Target, a putative pre-16S rRNA nuclease: MPEAELALGFDYGKRRVGIAIGNAIAGTAKPLVTHAHIDGQPDWPRLDTLVAEWRPDIFVVGLPLNVDGATQKMTNRARNFADELWGRYRKRAHLVDERYSTIEARERLAAARASGSRGKRLAKGDSDAMAAQVILESWLQGTIHD

Starting minibinder: SEEEADYGAKKLGIYIIFYLDLKDSKDPKKEKRLKKVKKEVKKYAKYYDKLLKQLGEDDLEIYKKAWKEIQ

Backbone model:
């Protein structure tokens, strides 16, 4: 039986990246952890540990919505992060553009970023990991698109 | 093998959590997904004792109840 159904989802930010784990079979995701960047870069040793522990089959990286000119820089950083995930782990990294989300998915994402719904029992209680949960869960359910 | 047993217990734990979220969802594919998730739980069932040893006190009853529902 393939282990092909686990995914890590990412809400890539300026100083931190929120991380969630999810499953296409279940169509659900959980917030997992938030990593602070090191010198403006992902904490690759910590990510290596997570990838070894969970052995995800794919990655899902959200692209930001509804921001001013600073968003273009963050969109490029998220795109570069997805490329680095592929290069380092040789797993497919889906970039999901938040502009192609349903109204429901947008509302969930906005709520998670503002003060957030708390995750399930695996969750840390921070908003970055909850945003990653919403991104990943919405993608798995088809309410946000690559 | 200790690494593989740790992985097995982790997989069992996350699939039990997926079951708990899914059983009460409004997903139109709920029953089909539940069947597949239960199959994954049974695949990793031999790691159940190891999983329980890793759980905090607050989580034990929830996981045990879910386990019985899946069997």
């Amino acid at each position: 039986m393939p282990e092909a159904e686990l995914a890590l989802g990412f809400d890539y930010g300026k100083r931190r990246v929120g991380i969630a784990i999810g499953n296409a079979i279940a169509g659900t995701a959980k917030p997992l952890v938030t990593h602070a960047h090191i010198d403006g870069q992902p904490d690759w040793p910590r990510l290596d540990t997570l990838v070894a522990e969970w052995r995800p089959d794919i990655f899902v990286v959200g692209l930001p919505l509804n921001v001013d000119g600073a968003t273009q820089k963050m969109t490029n950083r998220a795109r570069n992060f997805a490329d680095e995930l592929w290069g380092r782990y040789r797993k497919r990294a889906h970039l999901v553009d938040e502009r192609y989300s349903t109204i429901e998915a947008r509302e969930r994402l906005a709520a998670a970023r503002a003060s957030g719904s708390r995750g399930k029992r695996l969750a840390k209680g921070d908003s970055d990991a909850m945003a990653a949960q919403v991104i990943l869960e919405s993608w798995l359910q088809g309410t946000i698109h690559d | 093998s200790e690494e593989e047993a740790d992985y097995g217990a982790k997989k069992l734990g996350i699939y039990i959590i997926f079951y708990l979220d899914l059983k009460d969802s409004k997903d139109p594919k709920k029953e089909k997904r539940l069947k597949k998730v239960k199959k994954e739980v049974k695949k990793y069932a031999k790691y159940y004792d190891k999983l329980l040893k890793q759980l905090g006190e607050d989580d034990l009853e929830i996981y045990k109840k879910a386990w019985k529902e899946i069997q």

All structures and binding effects here are computed predictions, not measurements.

## Design 1

What happens with I14F in the binder's helix 1 and E40Q in helix 2?

Result: Predicted affinity is lower, so the starting design remains the baseline. I14 rests against target W54, while E40 has no steady partner. The variant cannot be placed reliably. Phenylalanine may be too bulky here, but the changes are not tested separately.

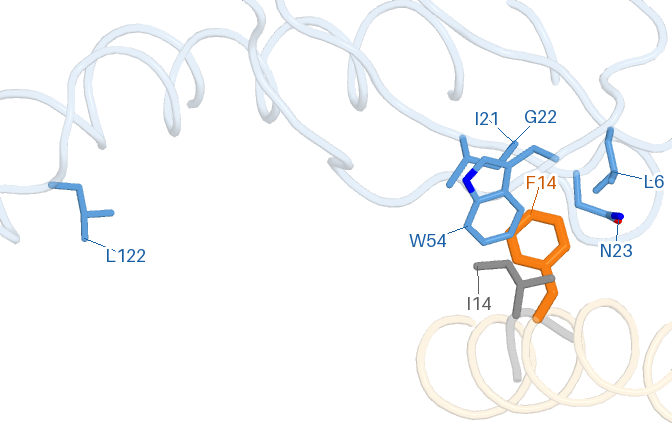
I14F near target L6, I21 and W54, with the old side chain gray, the new one orange and target residues blue. These views use one predicted model apiece and draw its polar contacts as dashes; the text goes by what most predictions agree on, which may be fewer bonds.

## Design 2

What about D21L in helix 1 with R33G in helix 2?

Result: This is a far poorer predicted binder. In the baseline, D21 forms a salt bridge with target K30, and R33 hydrogen-bonds to the backbone of target A24 and I25. Neither replacement has a side chain capable of those bonds, and no dependable binding arrangement emerges.

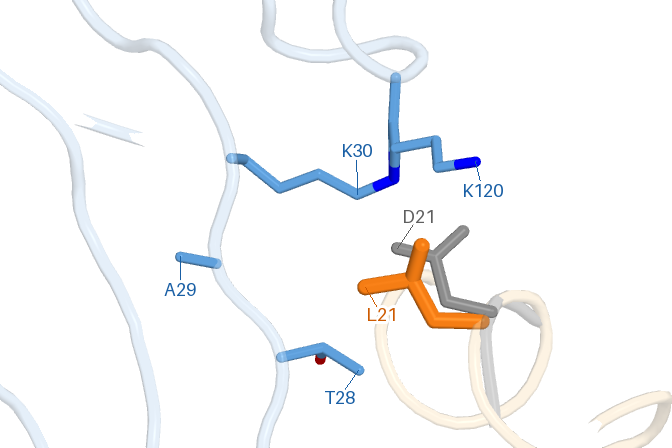
D21L, overlaid on the baseline pose, near target T28, A29 and K30.

## Design 3

How does I17Y, in helix 1, fare alone?

Result: Predicted affinity is much higher, and this becomes the baseline. Tyrosine lies against target K30, as isoleucine did, but the binder shifts. I14 now reaches target K30, and F18 trades target L6 for T28 and A29. The broad ring may seat the helix better, outweighing the loss of D21's salt bridge to target K30.

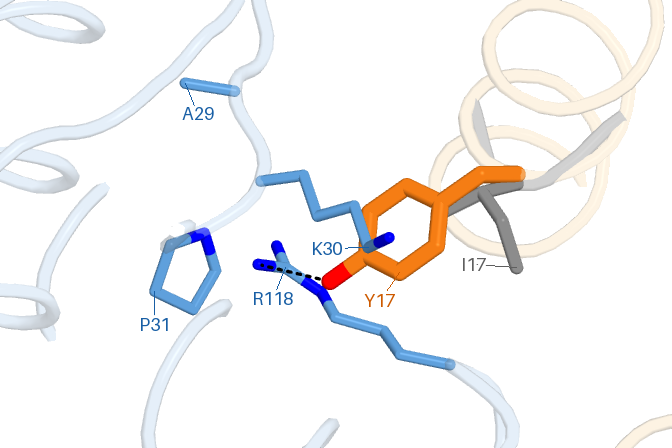
I17Y near target A29, K30 and P31, with the old binder overlaid on the new pose.

## Design 4

What follows from Y15K in helix 1 and I62H in helix 4?

Result: The design is expected to be a much weaker binder, and its placement is uncertain. Y15 hydrogen-bonds to target N23, whereas I62 makes no lasting contact. Losing the tyrosine is the likelier cause, though I62H could disturb the binder's own fold.

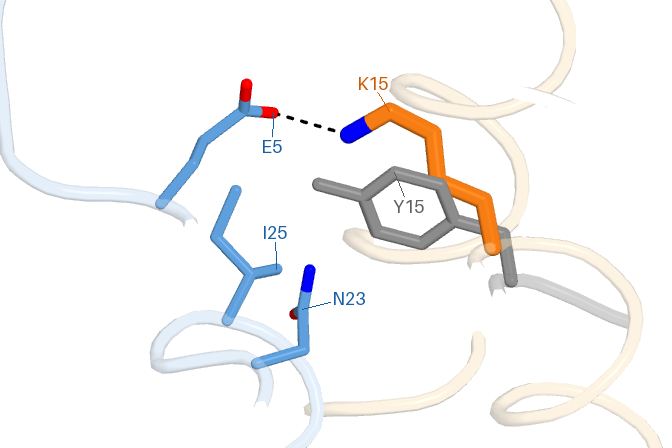
Y15K beside target E5, N23 and I25.

## Design 5

What does Y7R do, early in helix 1?

Result: Predicted affinity is far lower. Y7 leans on target W54 and R55. Arginine keeps only the R55 contact and brings two positive charges together, which probably repel. The binder shifts, and a new contact between Y17 and target L122 does not compensate.

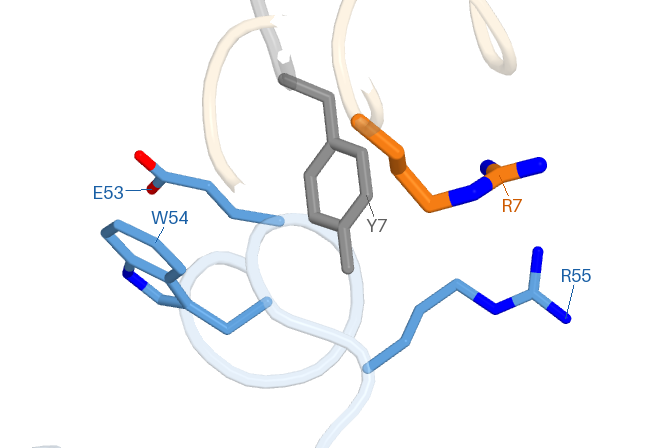
Y7R beside target E53, W54 and R55.

## Design 6

How do Y17F in helix 1 and D59E in helix 4 compare with the baseline?

Result: They give a poorer predicted binder. Phenylalanine still meets target K30, and position 59 has no steady target contact either way. The tyrosine hydroxyl may matter, but the contacts do not explain the drop.

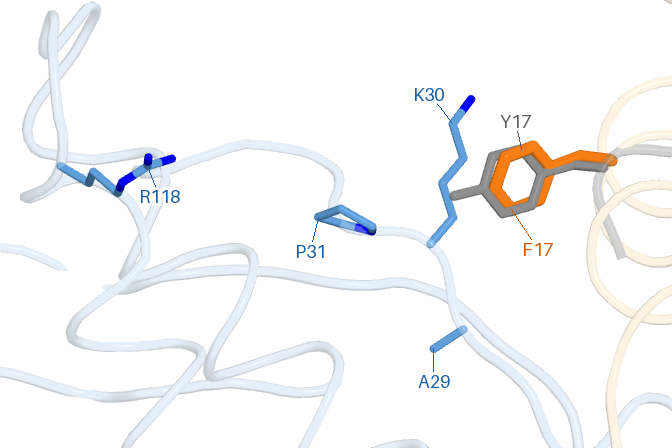
Y17F near target K30, P31 and R118.

## Design 7

What if S25M, in a binder loop, accompanies K36R in helix 2?

Result: A weaker binder is expected. R36 touches target I25 just as lysine did. M25 gains a contact with target T28, while D21 loses its hydrogen bond to that residue, possibly an unfavorable exchange.

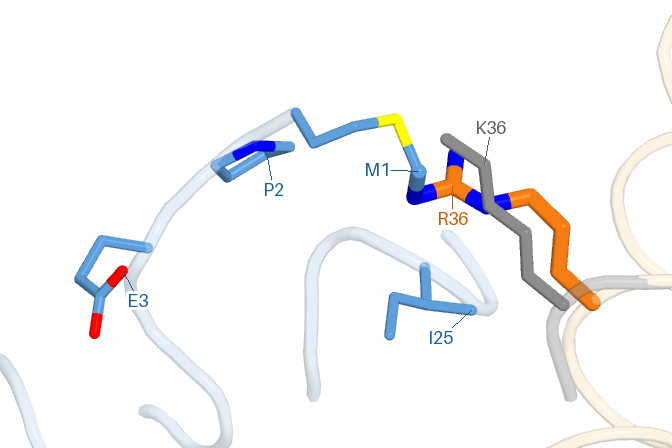
K36R near target P2, E3 and I25.

## Design 8

What comes of K11Q and I14A, both in helix 1?

Result: Predicted affinity is much lower. K11 pairs with target E5 and lies against L6, but glutamine only grazes target L6 and W54. Alanine retains I14's contact with target W54 but loses I21 and K30, and the binder shifts. The missing salt bridge, the reduced hydrophobic packing or both could be responsible.

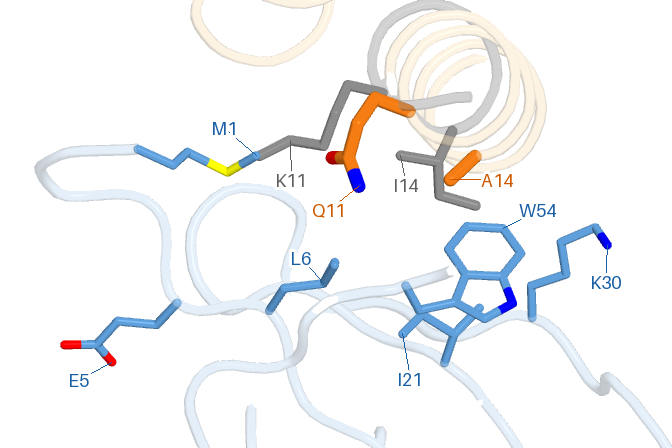
I14A and K11Q among target E5, L6, I21, K30 and W54.

## Design 9

What is the effect of two aromatic changes in helix 1, K10Y and D21W?

Result: Predicted affinity is about the same, and neither change is kept. Y10 exchanges lysine's salt bridge with target E53 for hydrogen bonds to the target backbone at W54 and R55. Position 21 leaves target T28 and R118 to bond with the backbone of A29 and cover K30 and P31. The binder shifts, and gains and losses seem to cancel.

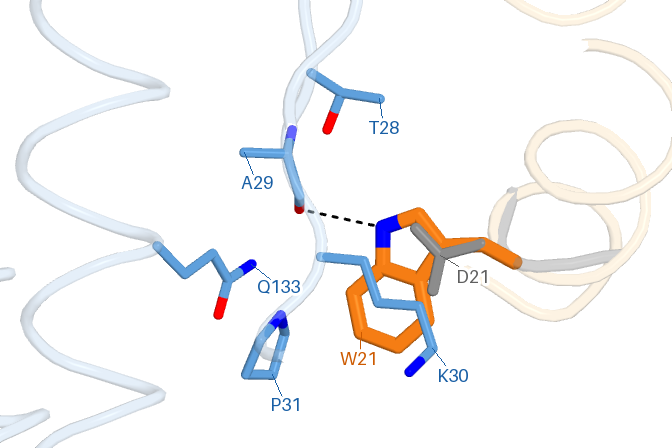
D21W near target A29, K30 and P31, with the old binder superimposed on the new pose.

## Design 10

How does the binder respond to F18L in helix 1 and E40V in helix 2?

Result: It becomes a far poorer predicted binder, with no reliable placement. F18 spreads across target G22, N23, A26, T28 and A29, a surface that leucine probably cannot cover as well. E40V removes a negative charge near target E5, which makes it the less likely culprit.

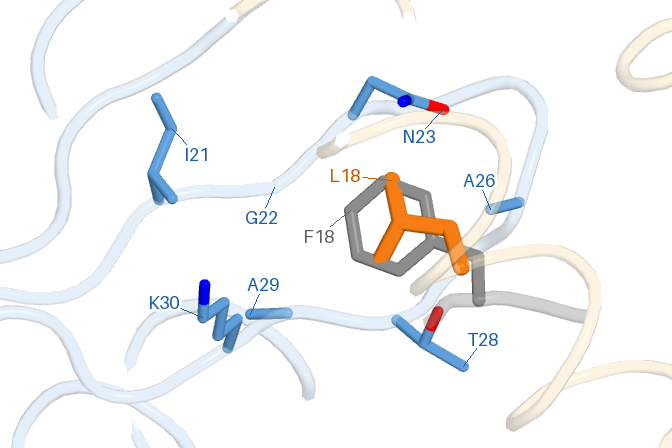
F18L among target G22, N23, A26, T28 and A29.

## Design 11

What happens when K11Q is paired with D21V, also in helix 1?

Result: Predicted affinity is higher, and both changes enter the baseline. Q11 again only brushes target L6 and W54. Valine stays against target T28, giving up aspartate's hydrogen bond there and its salt bridge with target R118. It also removes a negative charge near target E137, which may explain the gain. Since K11Q is tolerated here, I14A looks the likelier problem in design 8.

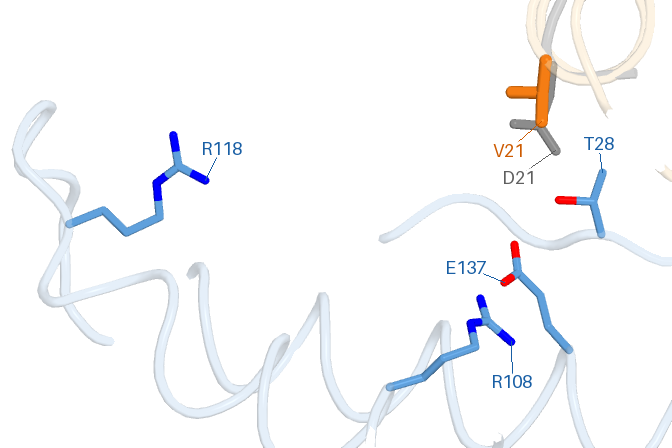
D21V near target T28, R118 and E137.

## Design 12

What do I14L in helix 1 and K38I in helix 2 do together?

Result: The design is expected to be a stronger binder and becomes the baseline. Leucine keeps isoleucine's partners, target I21, K30 and W54, while position 38 makes no steady target contact. Y17 gains target L122, as V21 loses target T28 and R33 loses target G27. Leucine may fit better, or I38 may steady the binder, but the contacts cannot settle which.

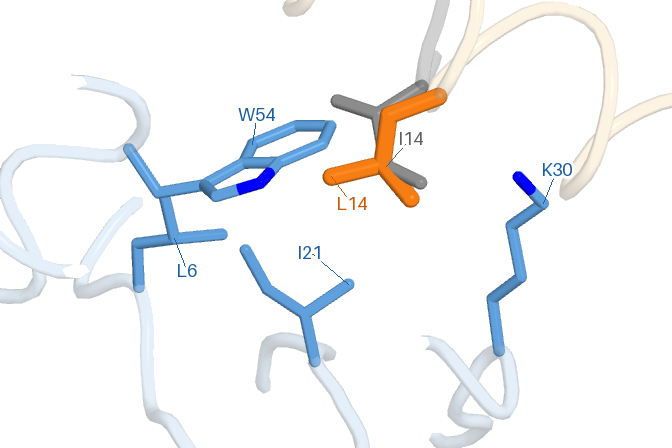
I14L among target L6, I21, K30 and W54.

## Design 13

What if Y17I and I38K restore two starting residues?

Result: Predicted affinity is lower. I17 still touches target K30 but does not reach L122, and position 38 remains without a target partner. This agrees with the preference for tyrosine in design 3, although I38K may contribute.

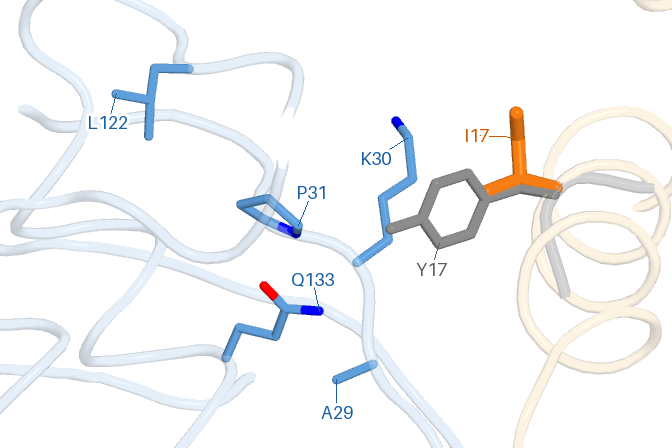
Y17I near target K30, P31 and L122.

## Design 14

How does E31Q, in helix 2, affect the design?

Result: Predicted affinity is essentially unchanged, so the baseline stands. Neither side chain engages the target consistently, which probably explains the tolerance. L22 loses contact with target A26, and R33 its hydrogen bond to target I25, without evident cost.

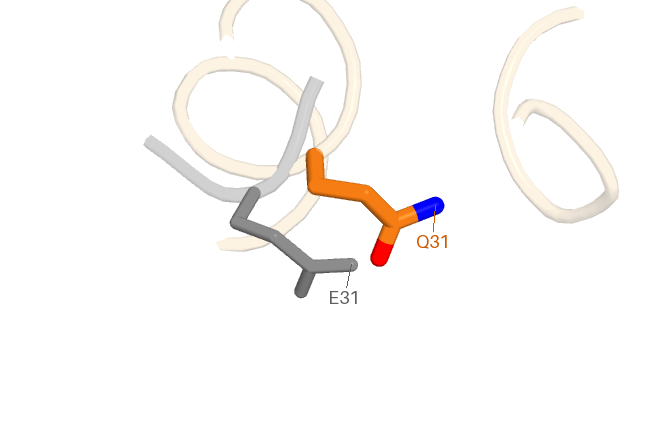
E31Q, with no target residue close enough to draw.

## Design 15

What does Y17D do by placing a negative charge in helix 1?

Result: It makes a poorer predicted binder. Aspartate forms a salt bridge with target K30 but loses tyrosine's contact with target L122, while K36 picks up target I25. A large ring appears to suit this site better than a complementary charge.

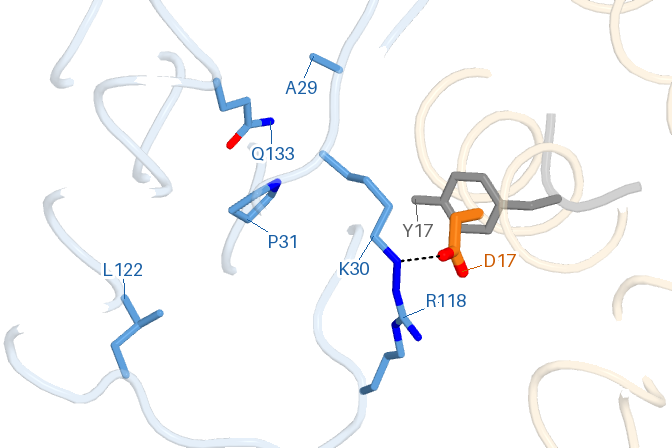
Y17D near target K30, R118 and L122.

## Design 16

What about L22V in helix 1 with E40K in helix 2?

Result: The design is expected to bind about as well as the baseline, and is not adopted. Valine preserves leucine's contact with target A26. K40 only skims target I25, where glutamate rested, but K36 now meets that residue and V21 regains target T28, perhaps balancing the loss.

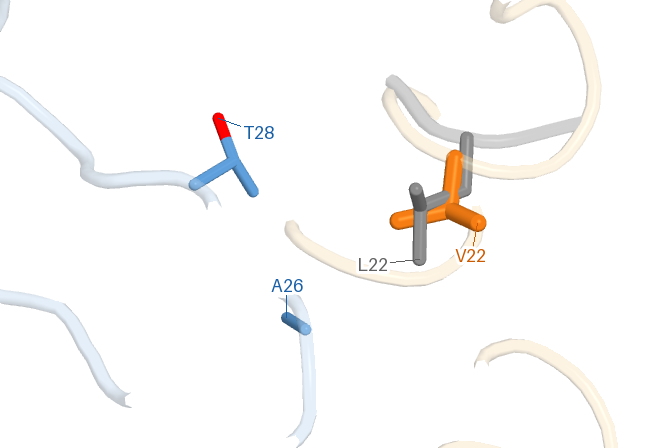
L22V beside target A26 and T28.

## What does this target want from a binder?

Design 12 is the best overall. It carries K11Q, I14L, I17Y, D21V and K38I, and its predicted affinity is far higher than that of the start.

Its sequence: SEEEADYGAKQLGLYIYFYLVLKDSKDPKKEKRLKKVIKEVKKYAKYYDKLLKQLGEDDLEIYKKAWKEIQ

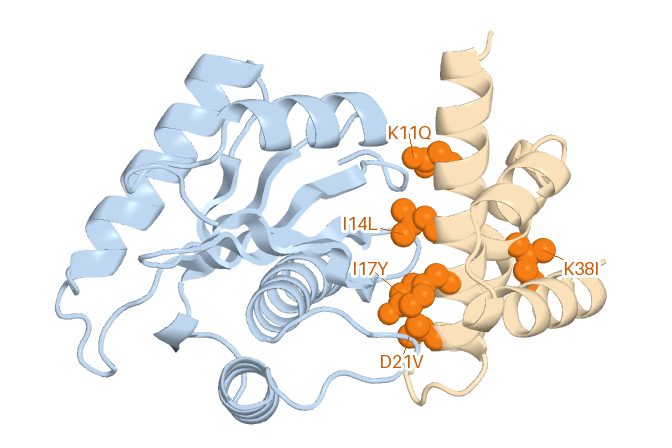
The final complex, with the target pale blue, the binder pale orange and side chains that differ from the start as orange spheres.

In this confidently modelled interface, binder helix 1 does most of the work. The predictions favor tyrosine at 17, against target K30 and L122, and tyrosine over arginine at 7, beside target R55. Both preferences rest on single changes.

Paired changes suggest the rest: a medium aliphatic side chain at 14, among target I21, K30 and W54; phenylalanine at 18, over target G22, A26, T28 and A29; and perhaps an uncharged residue such as valine at 21. They also favor keeping the hydrogen bonds from Y15 to target N23 and from R33 to the target's A24 and I25 backbone. Salt bridges from K10, K36 and D58 to target E53, E3 and K124, respectively, add to the modelled interface.

The predictions argue against a positive charge at 7, isoleucine or aspartate at 17 and, less certainly, very small or bulky residues at 14. Binder positions 22, 31 and 40 appear more forgiving.